Biochemist: One glutamate stands out at this site, flanked by a lysine and another glutamate on an acid-rich helix. The target is an 8-oxo-dGTP diphosphatase from Cytophagales, and the binder is a nanobody.

The target sequence is MLEVTCAVIIQNGQLLAAQRKENDRHPLKWELPGGKVEAGESYAECVQRELKEELDIQVVVVSQLNHSIHSYPDLTLKLIPLQCEIVGGTPKALIHKTICWIKMKEIWSLDWAEADIPILKSYVELQA

The starting nanobody is QVQLQESGGGLVQPGGSLRLSCAASGDISSIARLGWYRQSPGKQRELVATIYILGDTRHVYSVKGRFTISRENAKNAWYLQMNSLKPEDTGVYYCHAKIGRIDESWGQGTQVTVSS

The predicted pose of the binder on its target:
């Protein structure tokens, strides 16, 4: 089972979302930014490292949210969402086609990666 | 689907030098992490060096000061300059790219043998 962290970052009622590039394996899908947990890393260390690498931001982890498990034919993904706050920098699309801040009411207008959908549904329910 | 191909391996005497090259089939300018790994017979594949999108590098302690990773985005390539080679550096060297949140690519490997 592959462990991958991702970040839920909210500012002014808007979620930070990132769009994959055209030449990615699942092109143009939207995702919560993050990456694979490496040996010896905590989930918090992983998401902080990944956000620095991908967006050039520094974050602190506020809480861990419920994970999702998604099965692909060749691997099983455990996607671990962490609620984060930006404490340094402004997000830059270093590896993504684009990034955007989207209102929570409008998030379903984006074509999300399948693994992210249960996380977003669960998060929306917690806000209700 | 970025494909990677290593070159530059071979047989070299202790104290010698080699330069490994990794050629990518596509644009590497937006890849967050590019790296080199090695595997000695009977051992697990281990990290040797990493170069990040903003230019920072990391080298494992055993090669620090002797090996240098670099990237050349315009040529879709990155390199490992290996100096002062020792017999313990012998192994199959693999280039690696971490493309996205879960996607990665590996090369096929190139043999480096350090022997008198």
């Amino acid at each position: 089972m592959l462990e991958v962290t991702c970040a839920v970052i909210i500012q002014n009622g808007q979620l930070l979302a990132a769009q994959r590039k055209e030449n990615d394996r699942h092109p143009l899908k939207w995702e919560l930014p993050g990456g694979k947990v490496e040996a010896g890393e905590s989930y918090a260390e992983c998401v902080q490292r990944e956000l620095k690498e991908e967006l050039d931001i520094q974050v602190v982890v506020v809480s861990q949210l419920n994970h999702s498990i998604h099965s692909y034919p060749d691997l099983t993904l455990k996607l671990i969402p962490l609620q984060c706050e930006i404490v340094g920098g402004t997000p830059k699309a270093l590896i993504h086609k684009t990034i955007c801040w989207i209102k929570m009411k409008e998030i379903w207008s984006l074509d999300w990666a399948e693994a992210d959908i249960p996380i977003l549904k669960s998060y929306v329910e917690l806000q209700a | 689907q970025v494909q990677l191909q290593e070159s530059g391996g071979g047989l070299v005497q202790p104290g010698g030098s080699l330069r490994l090259s990794c050629a990518a089939s596509g644009d590497i300018s937006s890849i967050a992490r590019l790296g080199w790994y090695r595997q000695s017979p009977g051992k697990q594949r281990e990290l040797v060096a990493t170069i990040y999108i903003l230019g920072d590098t990391r080298h494992v302690y055993s090669v620090k000061g002797r090996f240098t990773i670099s990237r050349e985005n315009a040529k879709n390539a990155w390199y490992l300059q290996m100096n002062s080679l020792k017999p313990e550096d012998t192994g199959v060297y693999y280039c690696h790219a971490k493309i996205g949140r879960i996607d990665e690519s590996w090369g096929q490997g190139t043999q480096v043998t350090v022997s008198s």

Structural biologist: That glutamate is the target's E53, with E50 and E54 nearby. Numbering runs sequentially along each chain, without an antibody scheme. Every structure and binding effect here is computed, not measured. Each round modifies the incumbent, the best design so far.

Biochemist: The first change is L34V in the binder's CDR1, where the leucine has no lasting contact with the target. What happens?

Structural biologist: Predicted affinity increases, and this becomes the incumbent. The valine makes no lasting contact either, but binder D27 and S29 gain hydrogen bonds to target N23 and K21, while binder S30 lets go of K21 and binder D103 loses a hydrogen bond. The smaller side chain may act indirectly, by resettling CDR1.

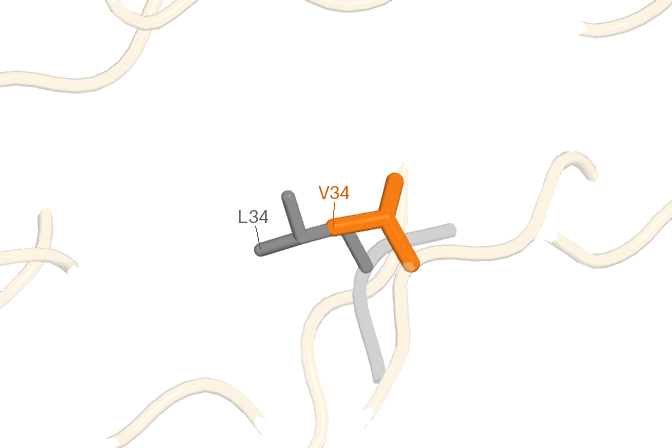
L34V, with no target residue near enough to draw; close-ups show old side chains in gray, new ones in orange and target residues in blue. Only one of the repeated predictions is pictured each time, with dashes for its possible hydrogen bonds; the text follows the consensus of the predictions, so the two can differ.

Biochemist: What about K98R in CDR3? The lysine forms salt bridges with target E50, E53 and E54, close to the like-charged R49.

Structural biologist: Computed binding goes down, so the lysine stays. The arginine pairs with target E38 instead and lies against the positive K36. Leaving the helix's glutamate cluster probably costs more than the new pairing returns.

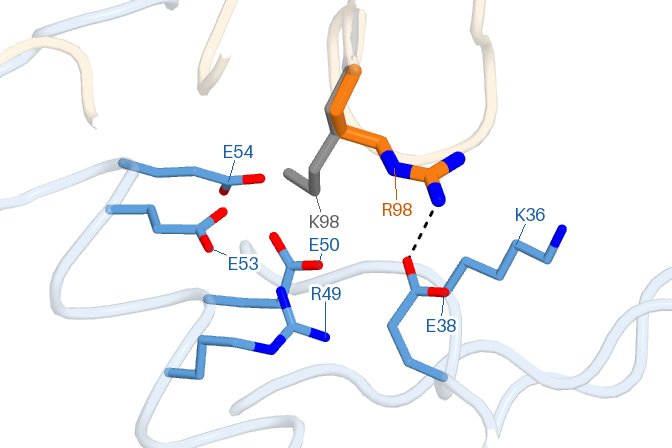
K98R, with target K36, E38, R49, E50, E53 and E54.

Biochemist: Then comes A32K/I53A/L54N/K98R. Binder A32 grazes target E53 and I95, I53 rests on L94, L54 lies against D56 and L94, and K98 holds the glutamates.

Structural biologist: The set is predicted to boost binding, and all four changes carry forward. Binder K32 bridges to target E50 and E54, A53 only skims the surface, N54 hydrogen-bonds to D56, and R98 again pairs with E38. Plausibly K32 fills the place that R98 vacates, making the arginine affordable, though no single change can take the credit.

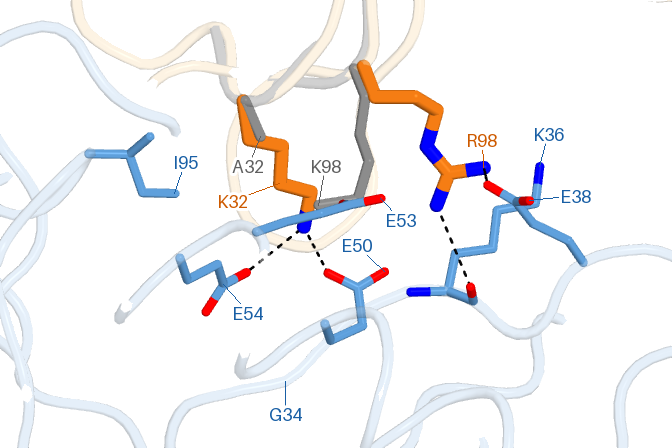
K98R and A32K, with target K36, E38, E50, E53 and E54.

Biochemist: How does R33E fare? This CDR1 arginine pairs with target E38 and E53, though it also sits near R49.

Structural biologist: It brings a large predicted loss. Both salt bridges vanish, and the new glutamate faces target E53. The surrounding acids seem to matter more than R49, so reversing the charge likely turns attraction into repulsion.

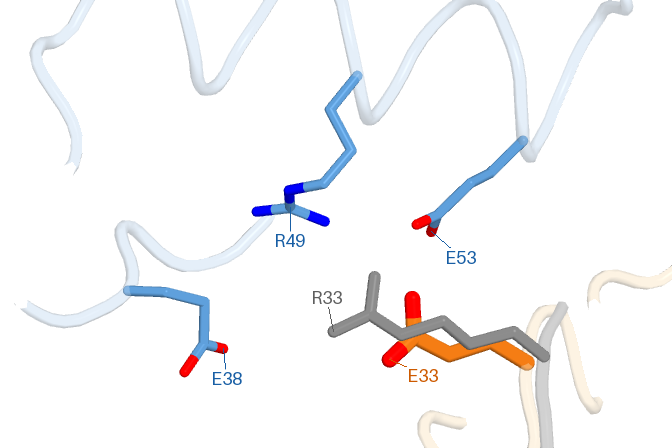
R33E, with target E38, R49 and E53.

Biochemist: And S30Y, where the binder's serine hydrogen-bonds to target D24?

Structural biologist: That is predicted to be harmless, with no real gain, so the incumbent stands. The tyrosine lies along target N23 and D24 and hydrogen-bonds to the N23 backbone. One set of loop contacts apparently substitutes for another.

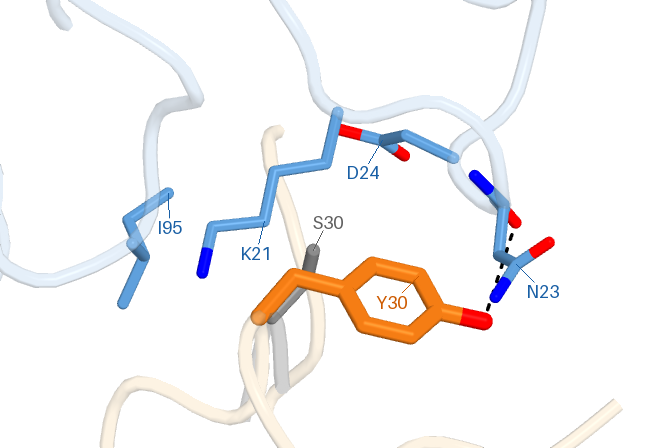
S30Y, with target K21, N23 and D24.

Biochemist: Take D27T/S29W/S30I/D103S. Binder D27, S29 and S30 hydrogen-bond to target N23, K21 and D24 respectively, and binder D103 pairs with R25.

Structural biologist: Predicted affinity decreases sharply. T27 and S103 have no lasting partners, W29 just brushes target N23, and I30 leans on K21 and D24. Stripping hydrogen bonds and a salt bridge from this polar target loop is the likely cost, but the blame can't be divided.

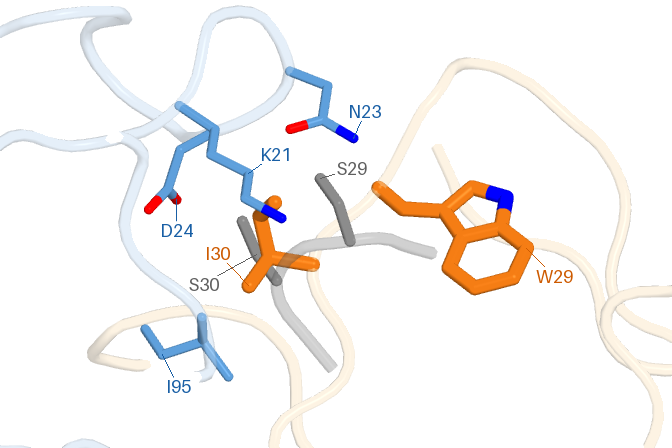
S29W and S30I, with target K21, N23 and D24, the old binder overlaid on the new pose.

Biochemist: What of I31L/V34L/Y52M/A53G? Binder I31 grazes target I95, V34 has no steady partner, Y52 rests on E53, and A53 skims E53 and L94.

Structural biologist: Computed binding goes down steeply. M52 still meets target E53, L31 remains marginal, and L34 and G53 make no lasting contact. Binder D27 and S29 lose hydrogen bonds that arrived with V34, so restoring the leucine may contribute, although the other changes could too.

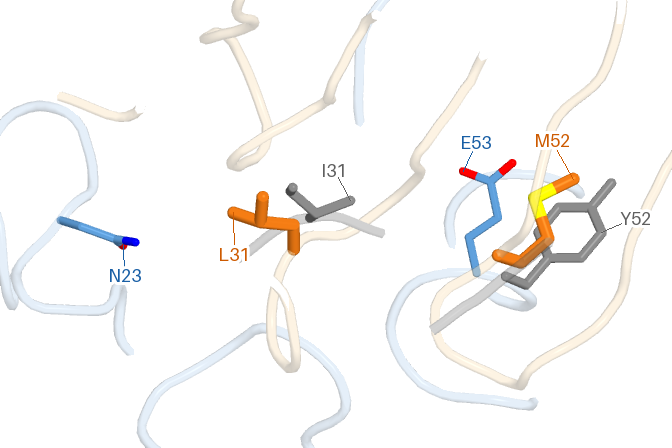
Y52M and I31L, with target N23 and E53.

Biochemist: Now D103G alone, in CDR3, where the aspartate pairs with target R25.

Structural biologist: It is predicted to be harmful. Glycine offers R25 nothing, and binder S30 also loses its hydrogen bond to target D24. The salt bridge seems worth keeping, though added backbone flexibility could play a part.

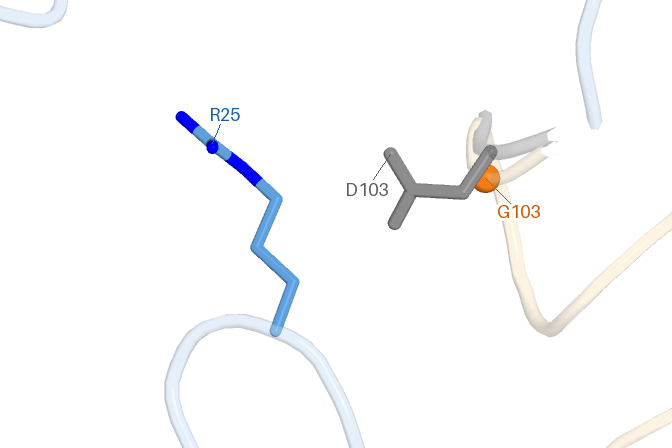
D103G, with target R25.

Biochemist: How about S29N/S30R/Y52K/G100D? The binder's serines hold target K21 and D24, Y52 rests on E53, and G100 lightly touches E54 and I95.

Structural biologist: The predicted loss is large, and the complex has no reliable arrangement from which to read contacts. An aspartate near target E54 might be repelled, but that is conjecture.

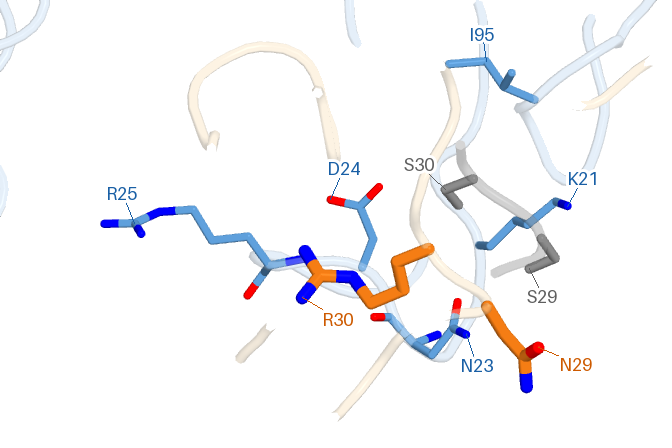
S30R and S29N, with target K21, N23, D24 and R25.

Biochemist: What does R101L do? This CDR3 arginine forms salt bridges with target E31 and D116, near R20. It also hydrogen-bonds to the L32 backbone, lies against V4 and L79, and pairs backbone to backbone with K36.

Structural biologist: It is predicted to diminish binding greatly. Leucine keeps the V4 contact and the backbone pairing but loses the salt bridges and the bond to L32. The pocket appears to need arginine's long reach and charged, hydrogen-bonding tip.

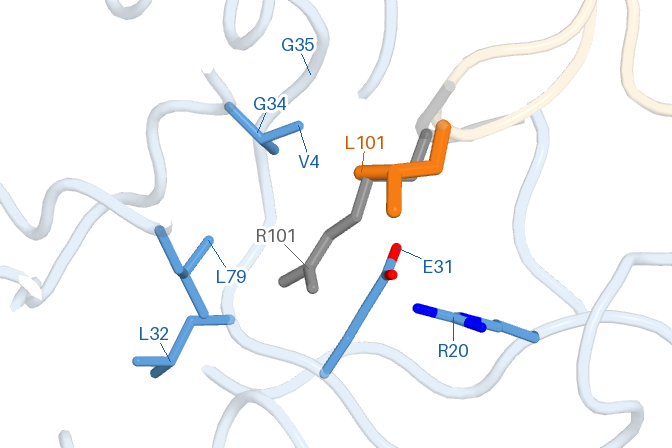
R101L, with target V4, R20, E31, L32 and L79.

Biochemist: Consider R33I/N54D/R101S/D103S. Binder R33 pairs with target E38 and E53, N54 bonds to D56, R101 holds E31 and D116, and D103 pairs with R25.

Structural biologist: Predicted affinity decreases drastically, and the binder's placement becomes uncertain. Removing several salt bridges while putting an acid where target D56 was the partner probably undermines the whole interface.

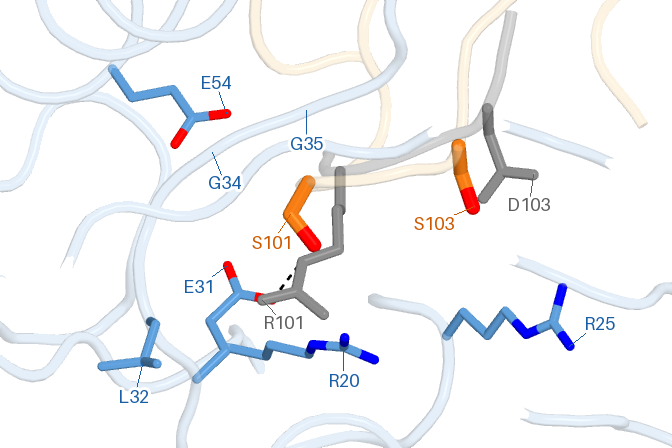
R101S and D103S, with target R20, R25, E31 and L32.

Biochemist: And I102M? The CDR3 isoleucine nestles against target L2, R25 and L75.

Structural biologist: That gives a large predicted loss. Methionine keeps R25 and L75 but trades L2 for Y72, and binder N54 loses its hydrogen bond to target D56. A compact, branched side chain may fit better, though the contacts hardly explain so big a drop.

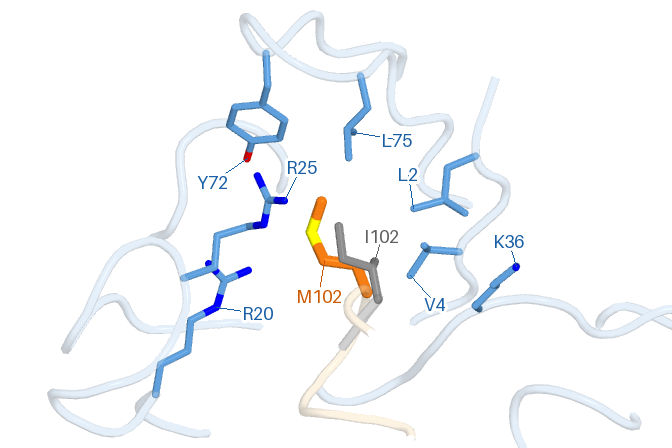
I102M, with target L2, R25, Y72 and L75.

Biochemist: Next is I31K/R33K/N54H/R101I. Binder I31 grazes target I95, R33 pairs with E38 and E53, N54 bonds to D56, and R101 fills the pocket at E31 and D116.

Structural biologist: Computed binding goes down a long way, with no trustworthy docking. Losing R101 could be enough, judging from R101L, so this says little about the other changes.

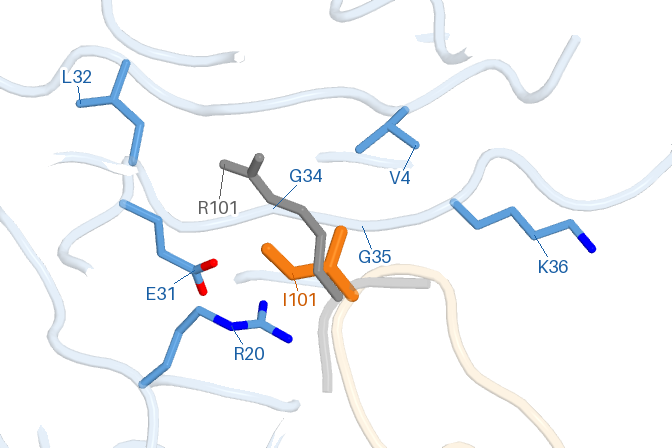
R101I, with target V4, R20, E31 and L32.

Biochemist: What about Y52L in CDR2, where the tyrosine rests on target E53?

Structural biologist: It is predicted to be helpful, and it joins the incumbent. Leucine rests on the same glutamate, and binder S29 gains a hydrogen bond to target K21. The ring seems dispensable, and a smaller group may seat more easily, but the local contacts don't settle the reason.

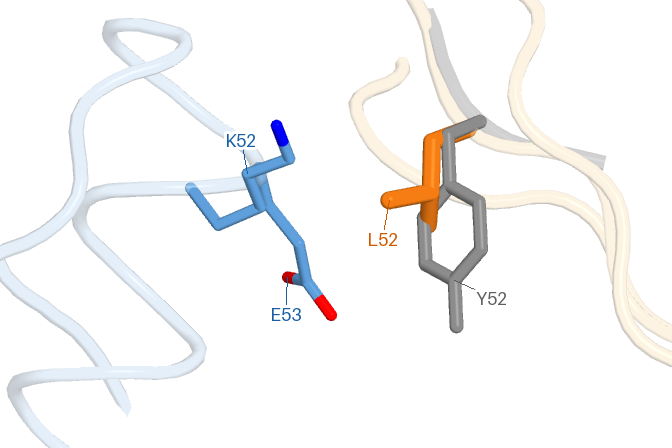
Y52L, with target K52 and E53.

Biochemist: Then D27T/I31W/N54I/R101Y. Binder D27 and N54 hydrogen-bond to target N23 and D56, I31 skims I95, and R101 pairs with E31 and D116.

Structural biologist: The combination is predicted to diminish binding severely, and no dependable binding mode emerges. Tyrosine cannot supply the arginine's charge, nor isoleucine the asparagine's hydrogen bond, so several losses may add up.

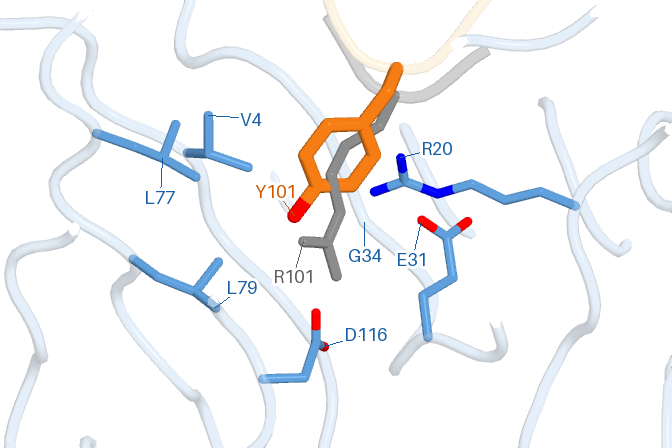
R101Y, with target V4, R20, E31, L79 and D116.

Biochemist: How does D27T/I31D/N54K/R98F turn out? Binder D27, I31 and N54 meet target N23, I95 and D56 as before, and R98 pairs with E38.

Structural biologist: There is a heavy predicted loss, with a complex too uncertain to interpret. R101 remains, so it apparently cannot hold the interface unaided. Which change matters most is unclear.

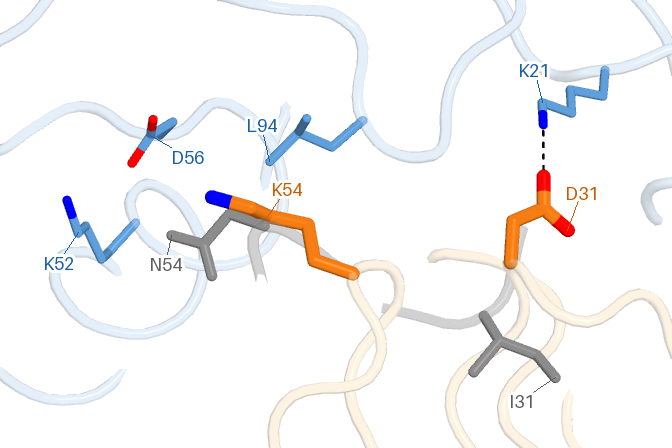
N54K and I31D, with target K21, K52, D56 and L94.

Biochemist: And S29Q in CDR1? The serine sits against target K21, hydrogen-bonding through both backbone and side chain.

Structural biologist: Predicted affinity decreases markedly, so the serine stays. Glutamine retains only the backbone bond, and binder I102 slips off target L75. The longer side chain probably cannot reproduce serine's close fit.

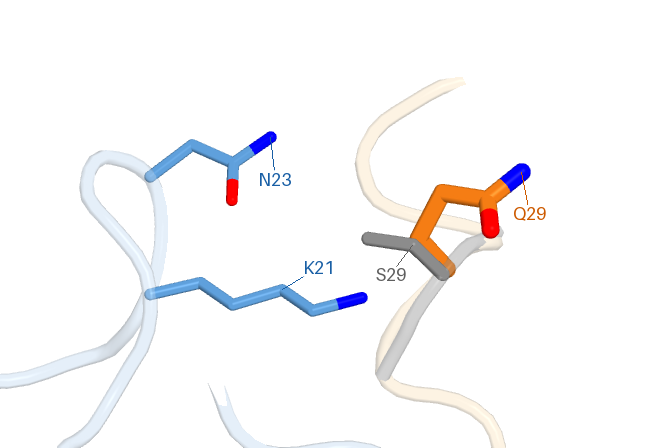
S29Q, with target K21 and N23.

Biochemist: Which design is best overall?

Structural biologist: The incumbent from the Y52L round, carrying A32K/L34V/Y52L/I53A/L54N/K98R. It shows a large predicted gain over the start, and its interface is confidently modelled.

Its sequence is QVQLQESGGGLVQPGGSLRLSCAASGDISSIKRVGWYRQSPGKQRELVATILANGDTRHVYSVKGRFTISRENAKNAWYLQMNSLKPEDTGVYYCHARIGRIDESWGQGTQVTVSS

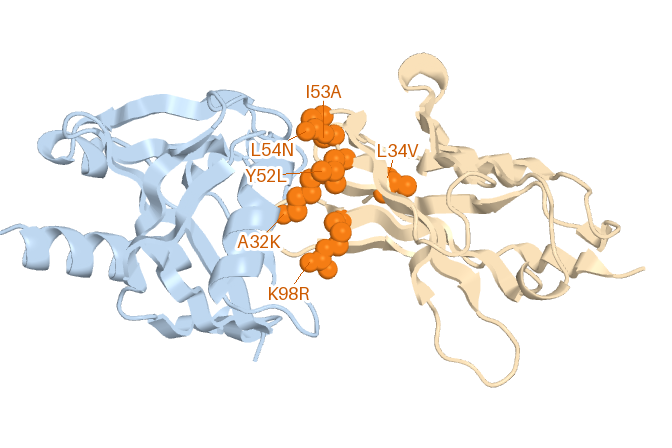
The whole final complex, with the target pale blue, the binder pale orange and side chains that differ from the start as orange spheres.

Biochemist: So what does this target want from a binder?

Structural biologist: The predictions favor positive side chains facing its acids: binder R101 at target E31 and D116, R33 at E38 and E53, and a lysine at E50 and E54. Binder R98 is favored only in the set that includes K32, A53 and N54. The target's polar loop suits small hydrogen-bonding partners, D27 at N23 and S29 at K21, plus the acidic D103 at R25, while binder position 30 tolerates tyrosine. Branched hydrophobic residues are preferred at binder I102, against target L2 and L75, at L52, against E53, and at position 34, where valine outdoes leucine without a direct contact.

The predictions argue against replacing R101, making position 33 acidic, lengthening S29, swapping I102 for methionine, removing the acid at 103, or leaving the target's E50 and E54 without a positive partner.